# Binder mutations at the surface of an N-6 DNA methylase

The target is an N-6 DNA methylase from Companilactobacillus.

Target sequence: MNNNYIAVIIEGGAEKSIINVLLDHHLLKFDRNEMLEEDVIRERNGRTFAREHLTFGFQNNQISILRILDSHNEKFKIPKAYQRLISSITNLYTSPEIEMLFIVSNGDFDAFKNRKADKSGKKLSAHNWCKSHYKNMNNLKSPDFVYDYWNNQPDELVRTIKLYSRKCNYPFQNTLASILK

Starting binder sequence: MSAEVKKFIKDSKRVIKGYSKEESLLILKELLKFINAKEYDDEELSKFLQQFNLPVHRMFRAVYRAKKKGDKKKLEELKKATEKAIKEAEKL

Structure prediction before any mutation:
């Protein structure tokens, strides 16, 4: 059997909420008992991550690190002393923002993509699009709101993640869809 | 009680279920010794831990993090949880 553990590194509460919905409904290729801390990890600095989560090693097991990112520019450097514990590091992109899932779920990807710029050439962010176009989106930054929103419709979350992966410009293996069951 | 302490308690129950009485007591008493220690050897702890599963490793890592941060309140909570787990294991 595979003795490789999973570490999911997230940037913020919205990502945590989405991953927790998927874990609570068993919609990922892995469950919490396969995860290094039985939870996502909110530590984006590679040296601190290694010290806090890789200290003492593991019973000849290694870990696969999944980094959920809104940008491809973030560096993540594991000190050499810990590198033998790492089997892979994979980036899963949510560009431009995780709020795109709300937009895609509402069928508005093309409308959002084609939105009108203002006089300075600026277009509404995904966040502000949601606040202006959808009811009850006052708490988009709240992890509890994001959790409750998707926990009430887990199959829609899966459909949305898959649809986003087809519409975005990233390879499938660098999207959240790649870790869905 | 913090989410980390709740996970620690959950892991202690997994240790008691997953190991013999003798092994559970060995693990938990070494953990208590680690909690109380002013100095410790990372390599010796790593050697000890090689034989044990992920819940055991998580418990020791939680203590390690609390020590590094100087979080006396969390260390005391983890100590009380460990002492309670020892009492539970002794009843088996």
């Amino acid at each position: 059997m595979n003795n490789n553990y999973i570490a999911v590194i997230i940037e913020g509460g919205a990502e945590k909420s989405i991953i927790n919905v998927l874990l609570d409904h068993h919609l990922l290729k892995f469950d919490r008992n396969e995860m290094l801390e039985e939870d996502v990890i909110r530590e984006r600095n590679g040296r601190t991550f290694a010290r806090e989560h890789l200290t003492f090693g593991f019973q000849n097991n290694q870990i696969s690190i999944l980094r959920i990112l809104d940008s491809h520019n973030e560096k993540f450097k594991i000190p050499k002393a810990y590198q033998r514990l790492i089997s892979s590091i994979t980036n899963l992109y949510t560009s431009p923002e995780i709020e795109m899932l709300f937009i895609v779920s509402n069928g508005d990807f093309d409308a959002f993509k084609n939105r009108k710029a203002d006089k300075s050439g600026k277009k509404l962010s995904a966040h502000n699009w949601c606040k202006s176009h959808y009811k009850n989106m006052n708490n988009l930054k709240s992890p509890d709101f994001v959790y409750d929103y998707w926990n009430n419709q887990p199959d829609e979350l899966v459909r949305t993640i898959k649809l986003y992966s087809r519409k975005c410009n990233y390879p499938f293996q660098n999207t959240l869809a790649s870790i869905l069951k | 009680m913090s989410a980390e302490v709740k996970k620690f308690i959950k892991d202690s129950k997994r240790v008691i279920k997953g190991y013999s009485k003798e092994e559970s007591l060995l693990i938990l008493k070494e953990l208590l010794k680690f909690i109380n220690a002013k100095e410790y050897d990372d390599e010796e702890l790593s050697k000890f831990l090689q034989q044990f599963n992920l819940p055991v490793h998580r418990m020791f890592r939680a203590v390690y993090r609390a020590k590094k941060k100087g979080d006396k309140k969390k260390l005391e909570e983890l100590k009380k949880a460990t002492e309670k787990a020892i009492k539970e294991a002794e009843k088996l």

Every structure and binding outcome here is computed, and none has been measured.

## The acidic loop and the pocket beside target Tyr5

How does the binder mutation Lys7Leu rate for affinity against the starting design: positive, negative or null?

Prediction: Strongly positive, most likely. On the binder's first helix, Lys7 forms a salt bridge with target Asp39, whereas Leu7 rests against target Glu38. Binder Lys10 gains a salt bridge to that glutamate, and binder Arg58 a hydrogen bond to the backbone of target Leu36. A better fit along this acidic loop may outweigh the lost charge pair. This design becomes the baseline.

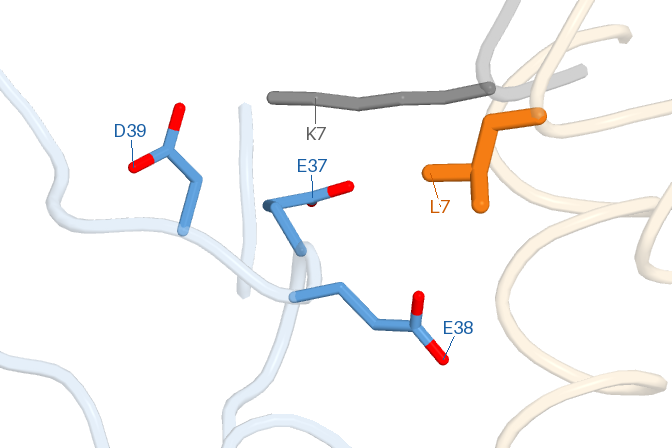
Lys7Leu beside target Glu37, Glu38 and Asp39, with the old side chain gray, the new one orange and target residues blue. Throughout, dashed lines are the polar contacts of just the one model drawn; the text goes by what most predictions agree on, which may be fewer bonds.

If the budget covers only designs that improve binding, does Leu54Met + Tyr64Phe qualify?

Prediction: It qualifies; modelled binding goes up. Both positions lie on the binder's fourth helix. Met54 keeps leucine's contacts with target Tyr5 and Phe58, but loses target Leu36 and a backbone hydrogen bond to Tyr5. Phe64 stays against target Thr55 and Phe56 and adds Arg51. This design alone cannot say which mutation helps. Both enter the baseline.

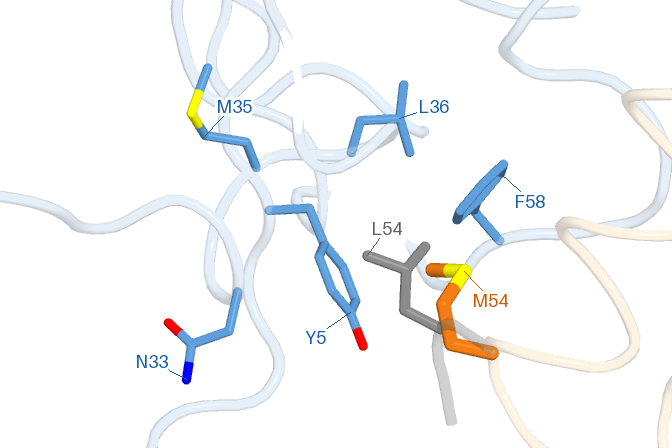
Leu54Met among target Tyr5, Leu36 and Phe58.

## The fourth helix and its neighbors

What is Lys10Asn + Leu45Phe + Arg65Leu likely to do to binding?

Prediction: Likely diminish it sharply, with no reliable placement of the binder. In the baseline, binder Arg65 pairs with target Glu37 and hydrogen-bonds to target His53 and the Glu52 backbone, which a leucine side chain cannot do. Binder Leu45 lies against target Phe56, while Lys10 only grazes target Glu38. Losing the arginine is a plausible cause, though it is not isolated. The baseline stands.

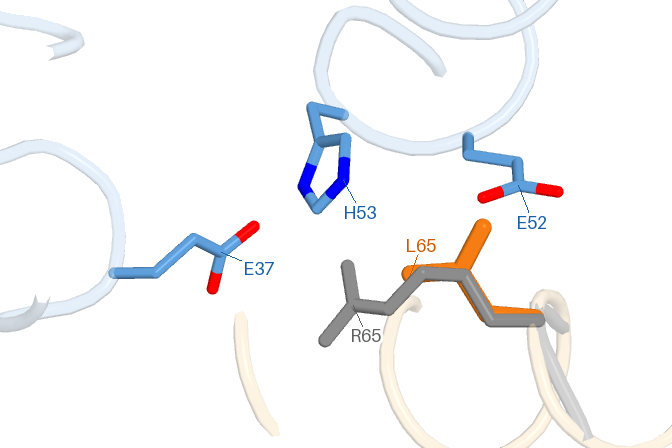
Arg65Leu, overlaid on the earlier pose, near target Glu37, Glu52 and His53.

Rate Met54Leu as positive, negative or null for affinity.

Prediction: Strongly negative, most likely. Either side chain touches target Tyr5 and Phe58, so the direct contacts do not explain the drop. Elsewhere some polar contacts form, but binder Phe34 and Ser46 leave target Phe56. Flexible, unbranched methionine may let the binder seat better. Met54 stays, and this reversal suggests that it drives the earlier paired gain.

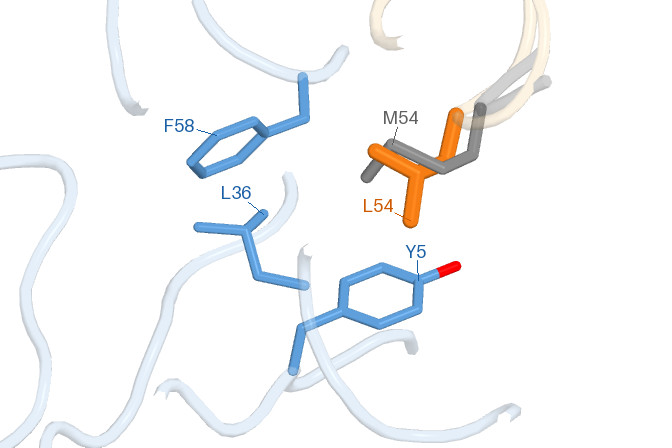
Met54Leu beside target Tyr5, Leu36 and Phe58.

Does Arg65Glu earn a place in a budget reserved for better binders?

Prediction: It doesn't; expected binding falls steeply, and the model finds no dependable pose. The mutation puts a negative charge where arginine meets target Glu37 and Glu52, so repulsion probably replaces attraction. Arg65 is kept.

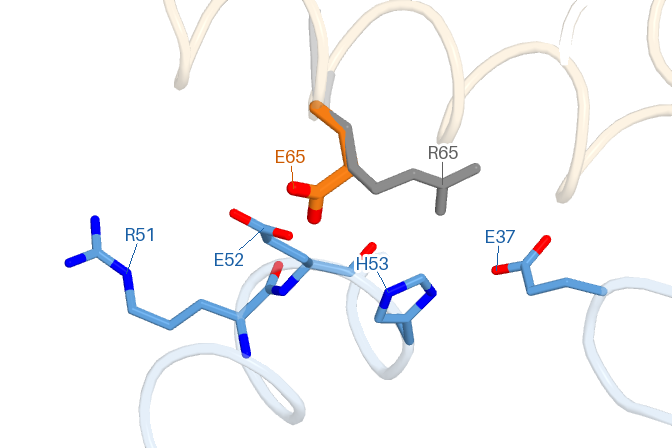
Arg65Glu, overlaid on the earlier pose, with target Glu37, Arg51, Glu52 and His53.

How is binding likely to respond to Arg14Met + Phe60Tyr + Arg61Val?

Prediction: It likely weakens greatly, leaving the binder's position uncertain. The mutations remove the charges that pair binder Arg14 with target Glu38 and binder Arg61 with target Glu37. They also add a hydroxyl to a ring that lies against target Phe56. Any of these could contribute, and none is carried forward.

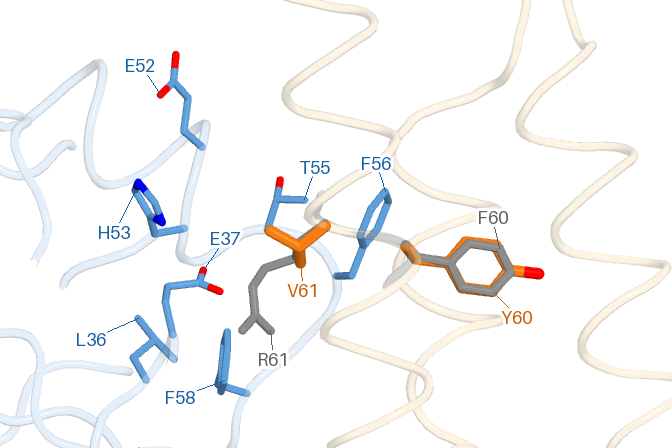
Arg61Val and Phe60Tyr, overlaid on the earlier pose, near target Glu37, His53, Thr55 and Phe56.

Is Leu7Ile + Phe64Ile positive, negative or null for affinity?

Prediction: Very negative, most likely, and no trustworthy complex emerges. In the baseline, Leu7 meets target Glu38, and Phe64 spreads across target Arg51, Thr55 and Phe56. Isoleucine branches close to the backbone and lacks a broad ring, so it may fit either site poorly. The baseline is unchanged.

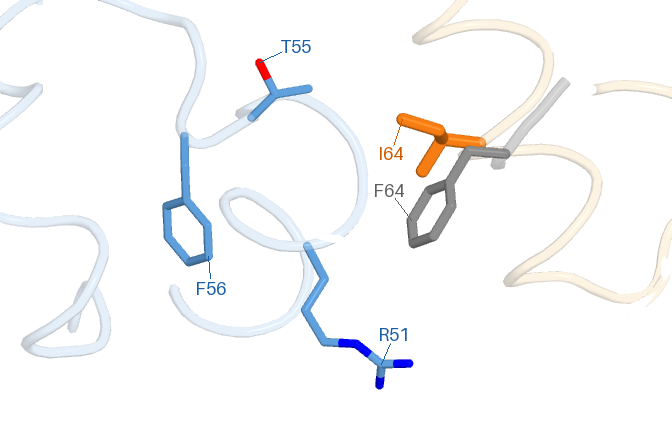
Phe64Ile beside target Arg51, Thr55 and Phe56.

## Around target Phe56 and Glu38

With funds only for improved binding, does Lys10Ala + Asp42Thr + Ser46Thr qualify?

Prediction: It doesn't; computed binding is about flat. On the binder's third helix, Thr42 makes fuller contact with target Phe56, and Thr46 preserves serine's contact with that ring. Ala10 gives up only a glancing touch on target Glu38. These positions seem to tolerate modest changes, but the mutations are not kept.

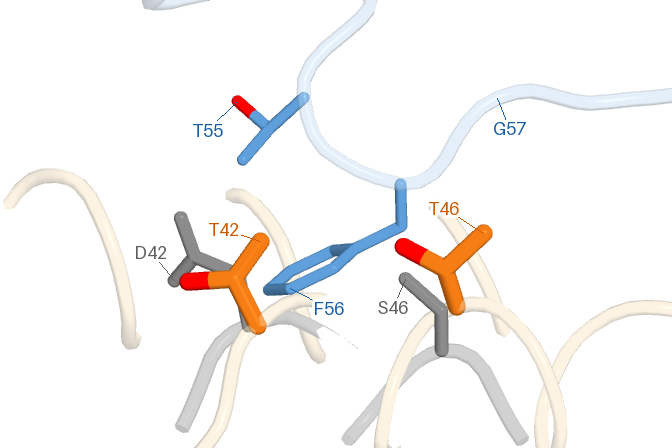
Ser46Thr and Asp42Thr near target Thr55, Phe56 and Gly57.

What is Arg61Leu likely to do to binding?

Prediction: Likely nothing much. The binder loses a salt bridge to target Glu37 and hydrogen bonds to the backbones of target Leu36 and His53. In exchange, Leu61 nestles against target His53 and Phe56, and binder Met54 reaches target Leu36. Nonpolar packing appears to compensate for the lost polar bonds. The baseline retains Arg61.

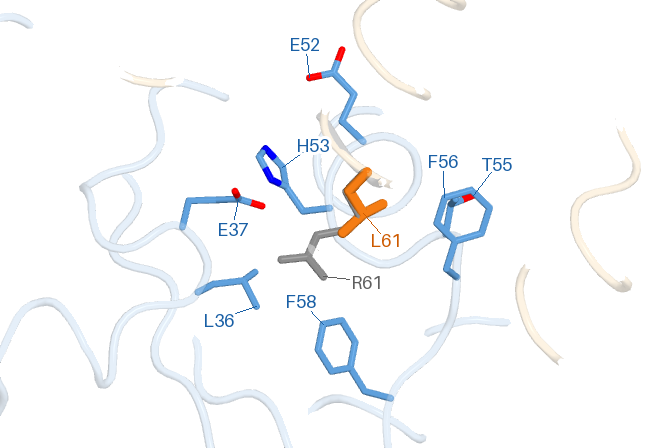
Arg61Leu among target Leu36, Glu37, His53 and Phe56.

Rate Ala3Lys + Ser46Lys + Met54Leu as positive, negative or null for affinity.

Prediction: Strongly negative, most likely. Binder Lys3 brings its positive charge near target Lys16, while Lys46 still touches target Phe56. Leu54 keeps target Tyr5 and Phe58, but binder Arg61 and Arg65 lose some hydrogen bonding. Met54Leu is costly alone and may be explanation enough, with repulsion possibly adding to it. The baseline holds.

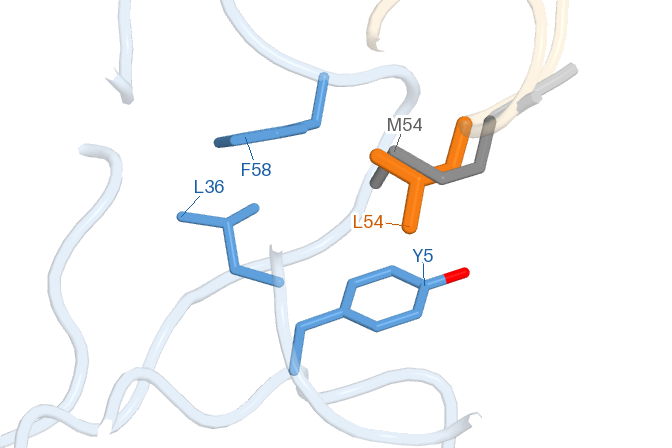
Met54Leu with target Tyr5, Leu36 and Phe58.

Is Leu7Val + Asp42Arg + Leu49Arg worth funding if only gains count?

Prediction: It isn't; predicted binding drops a long way. Val7 still meets target Glu38 and Arg49 still meets target Phe56, while Arg42 merely brushes target Thr55 and Tyr82. However, binder Phe34, Leu45 and Phe60 all lose target Phe56. The long, charged arginines may disturb that hydrophobic cluster, although valine's share is unknown. The design is set aside.

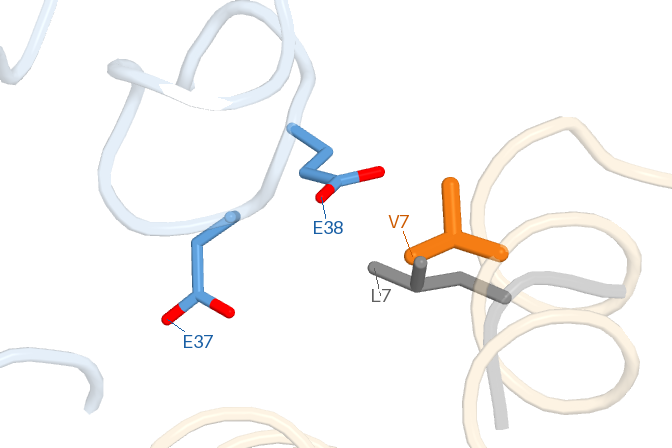
Leu7Val beside target Glu37 and Glu38.

What effect is Arg58Tyr likely to have on binding?

Prediction: It likely diminishes it severely, and the binder has no well-defined placement. From the fourth helix, Arg58 lies along target Glu37 and Glu38 and forms a salt bridge with the latter. A rigid, neutral ring probably suits this acidic loop far less than a flexible cation does. Arg58 stays.

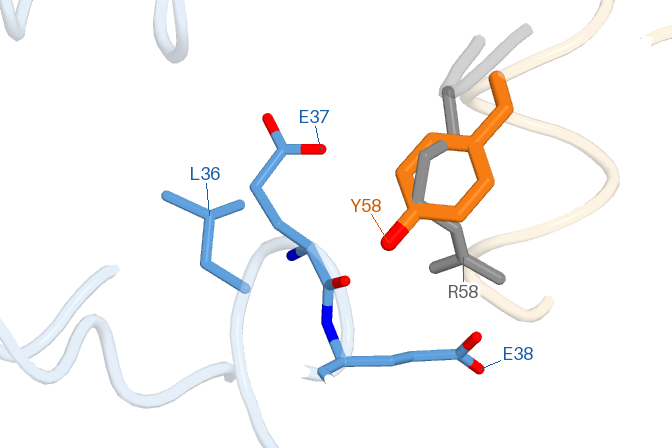
Arg58Tyr near target Leu36, Glu37 and Glu38.

Is Asp42Val + Arg61Met + Phe64Tyr positive, negative or null for affinity?

Prediction: Positive, most likely. Val42 presses against target Phe56, which aspartate hardly reaches. Met61 trades arginine's polar bonds for packing across target Glu52, His53, Thr55 and Phe56, and Tyr64 keeps phenylalanine's partners. Binder His57 also gains target Phe56 and Phe58. Fuller nonpolar coverage may explain the gain, though no single mutation can claim it. All three join the baseline.

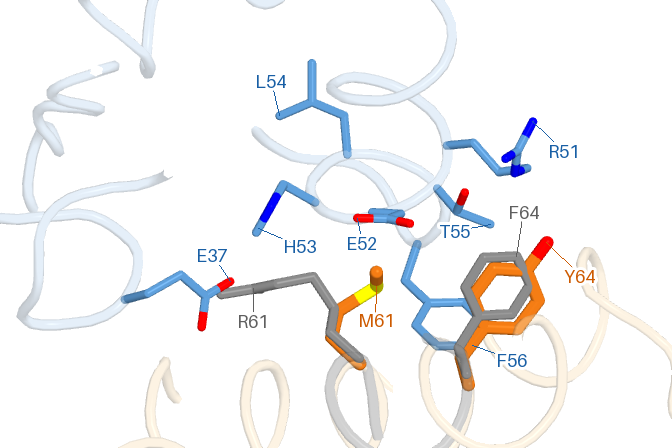
Arg61Met and Phe64Tyr with target Arg51, Glu52, His53, Thr55 and Phe56.

## The target loops at Gly57 and Glu37

On a budget limited to improvements, does Val42Ala + Leu49Val + His57Glu qualify?

Prediction: It doesn't; modelled binding goes far down, with no convincing bound arrangement. Binder positions 42 and 49 both shrink where they cover target Phe56. Glu57 puts a charge where histidine meets the nonpolar target residues Met1, Phe56 and Phe58. Lost packing and an awkward charge could each matter. The baseline remains.

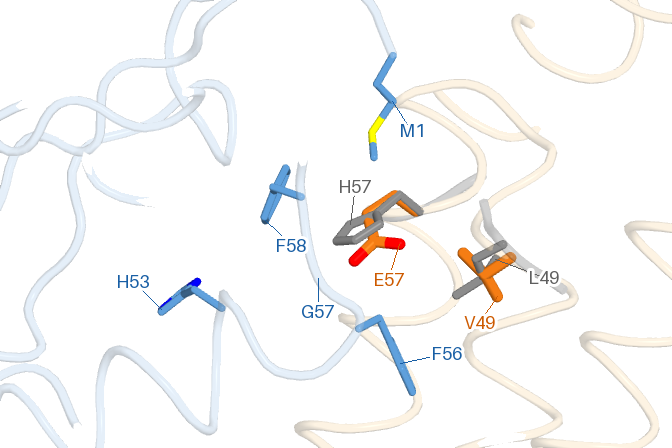
His57Glu and Leu49Val, overlaid on the earlier pose, near target Met1, Phe56, Gly57 and Phe58.

What is Phe34Tyr + Leu49Gln likely to do to binding?

Prediction: Likely little or nothing. Tyr34, on the binder's second helix, and Gln49 both stay against target Phe56. Gln49 adds hydrogen bonds to the backbone of target Phe56 and Gly57, but binder Met54 loses target Met1 and Leu36. Gains and losses may cancel, and neither mutation is adopted.

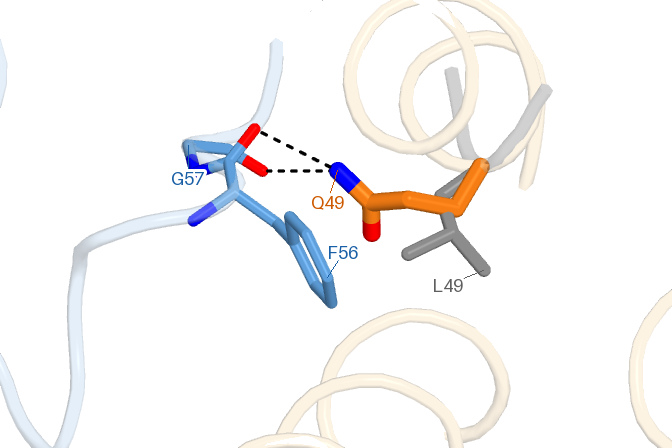
Leu49Gln beside target Phe56 and Gly57.

Rate Ser46Phe + His57Lys + Arg65His as positive, negative or null for affinity.

Prediction: Strongly negative, most likely, and the docking becomes unreliable. Phe46 adds bulk beside target Phe56, and Lys57 brings charge to a nonpolar patch. His65 is probably too short and too weakly charged to replace arginine's bridge to target Glu37. The effects cannot be separated, and the baseline stands.

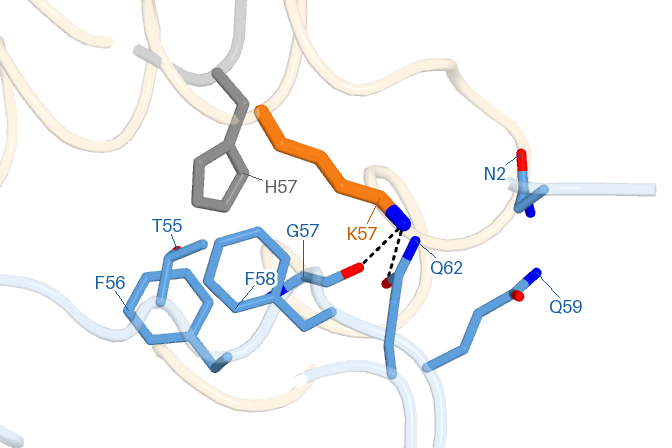
His57Lys near target Thr55, Phe56, Gly57 and Phe58.

Does Arg58Pro make the cut if only tighter binders are funded?

Prediction: It doesn't; expected binding is much weaker. Pro58 loses the salt bridge and packing with target Glu38 and only skims target Leu36. Binder Asp11 now sits near the like-charged target Glu38, and proline may also distort the fourth helix. Arg58 is retained.

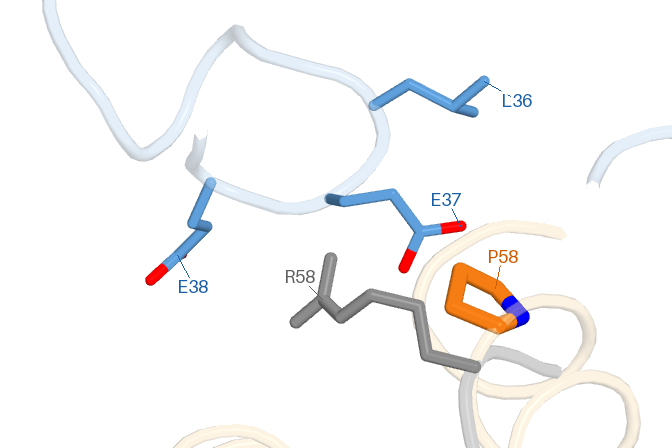
Arg58Pro beside target Leu36, Glu37 and Glu38.

## The whole interface

The best design overall is the start plus Lys7Leu + Asp42Val + Leu54Met + Arg61Met, with position 64 back at its original tyrosine. It is predicted to bind far better than the start, in a confidently modelled pose.

Final binder sequence: MSAEVKLFIKDSKRVIKGYSKEESLLILKELLKFINAKEYDVEELSKFLQQFNMPVHRMFMAVYRAKKKGDKKKLEELKKATEKAIKEAEKL

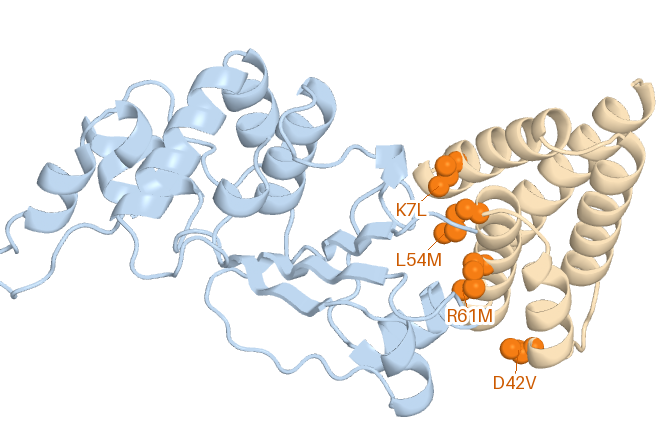
The final complex, with the target pale blue, the binder pale orange and side chains that differ from the start as orange spheres.

The predictions favor a largely nonpolar cradle for target Phe56, built from binder Phe34, Val42, Leu45, Ser46, Leu49, His57, Phe60, Met61 and Tyr64. Within it, position 61 needs no charge, position 64 accepts phenylalanine or tyrosine, and neutral polar side chains can be tolerated at 42, 46 and 49. They also favor methionine over leucine at binder position 54, against target Tyr5 and Phe58, and leucine over lysine at position 7. Facing target Glu38 and Glu37, they favor arginine at binder positions 58 and 65.

The clearest things to avoid are leucine at 54, tyrosine or proline at 58, and a negative charge at 65. Combined mutations give weaker warnings against charged side chains at 49 or 57, against beta-branched ones at 7, 61 or 64, and against thinning the packing around target Phe56.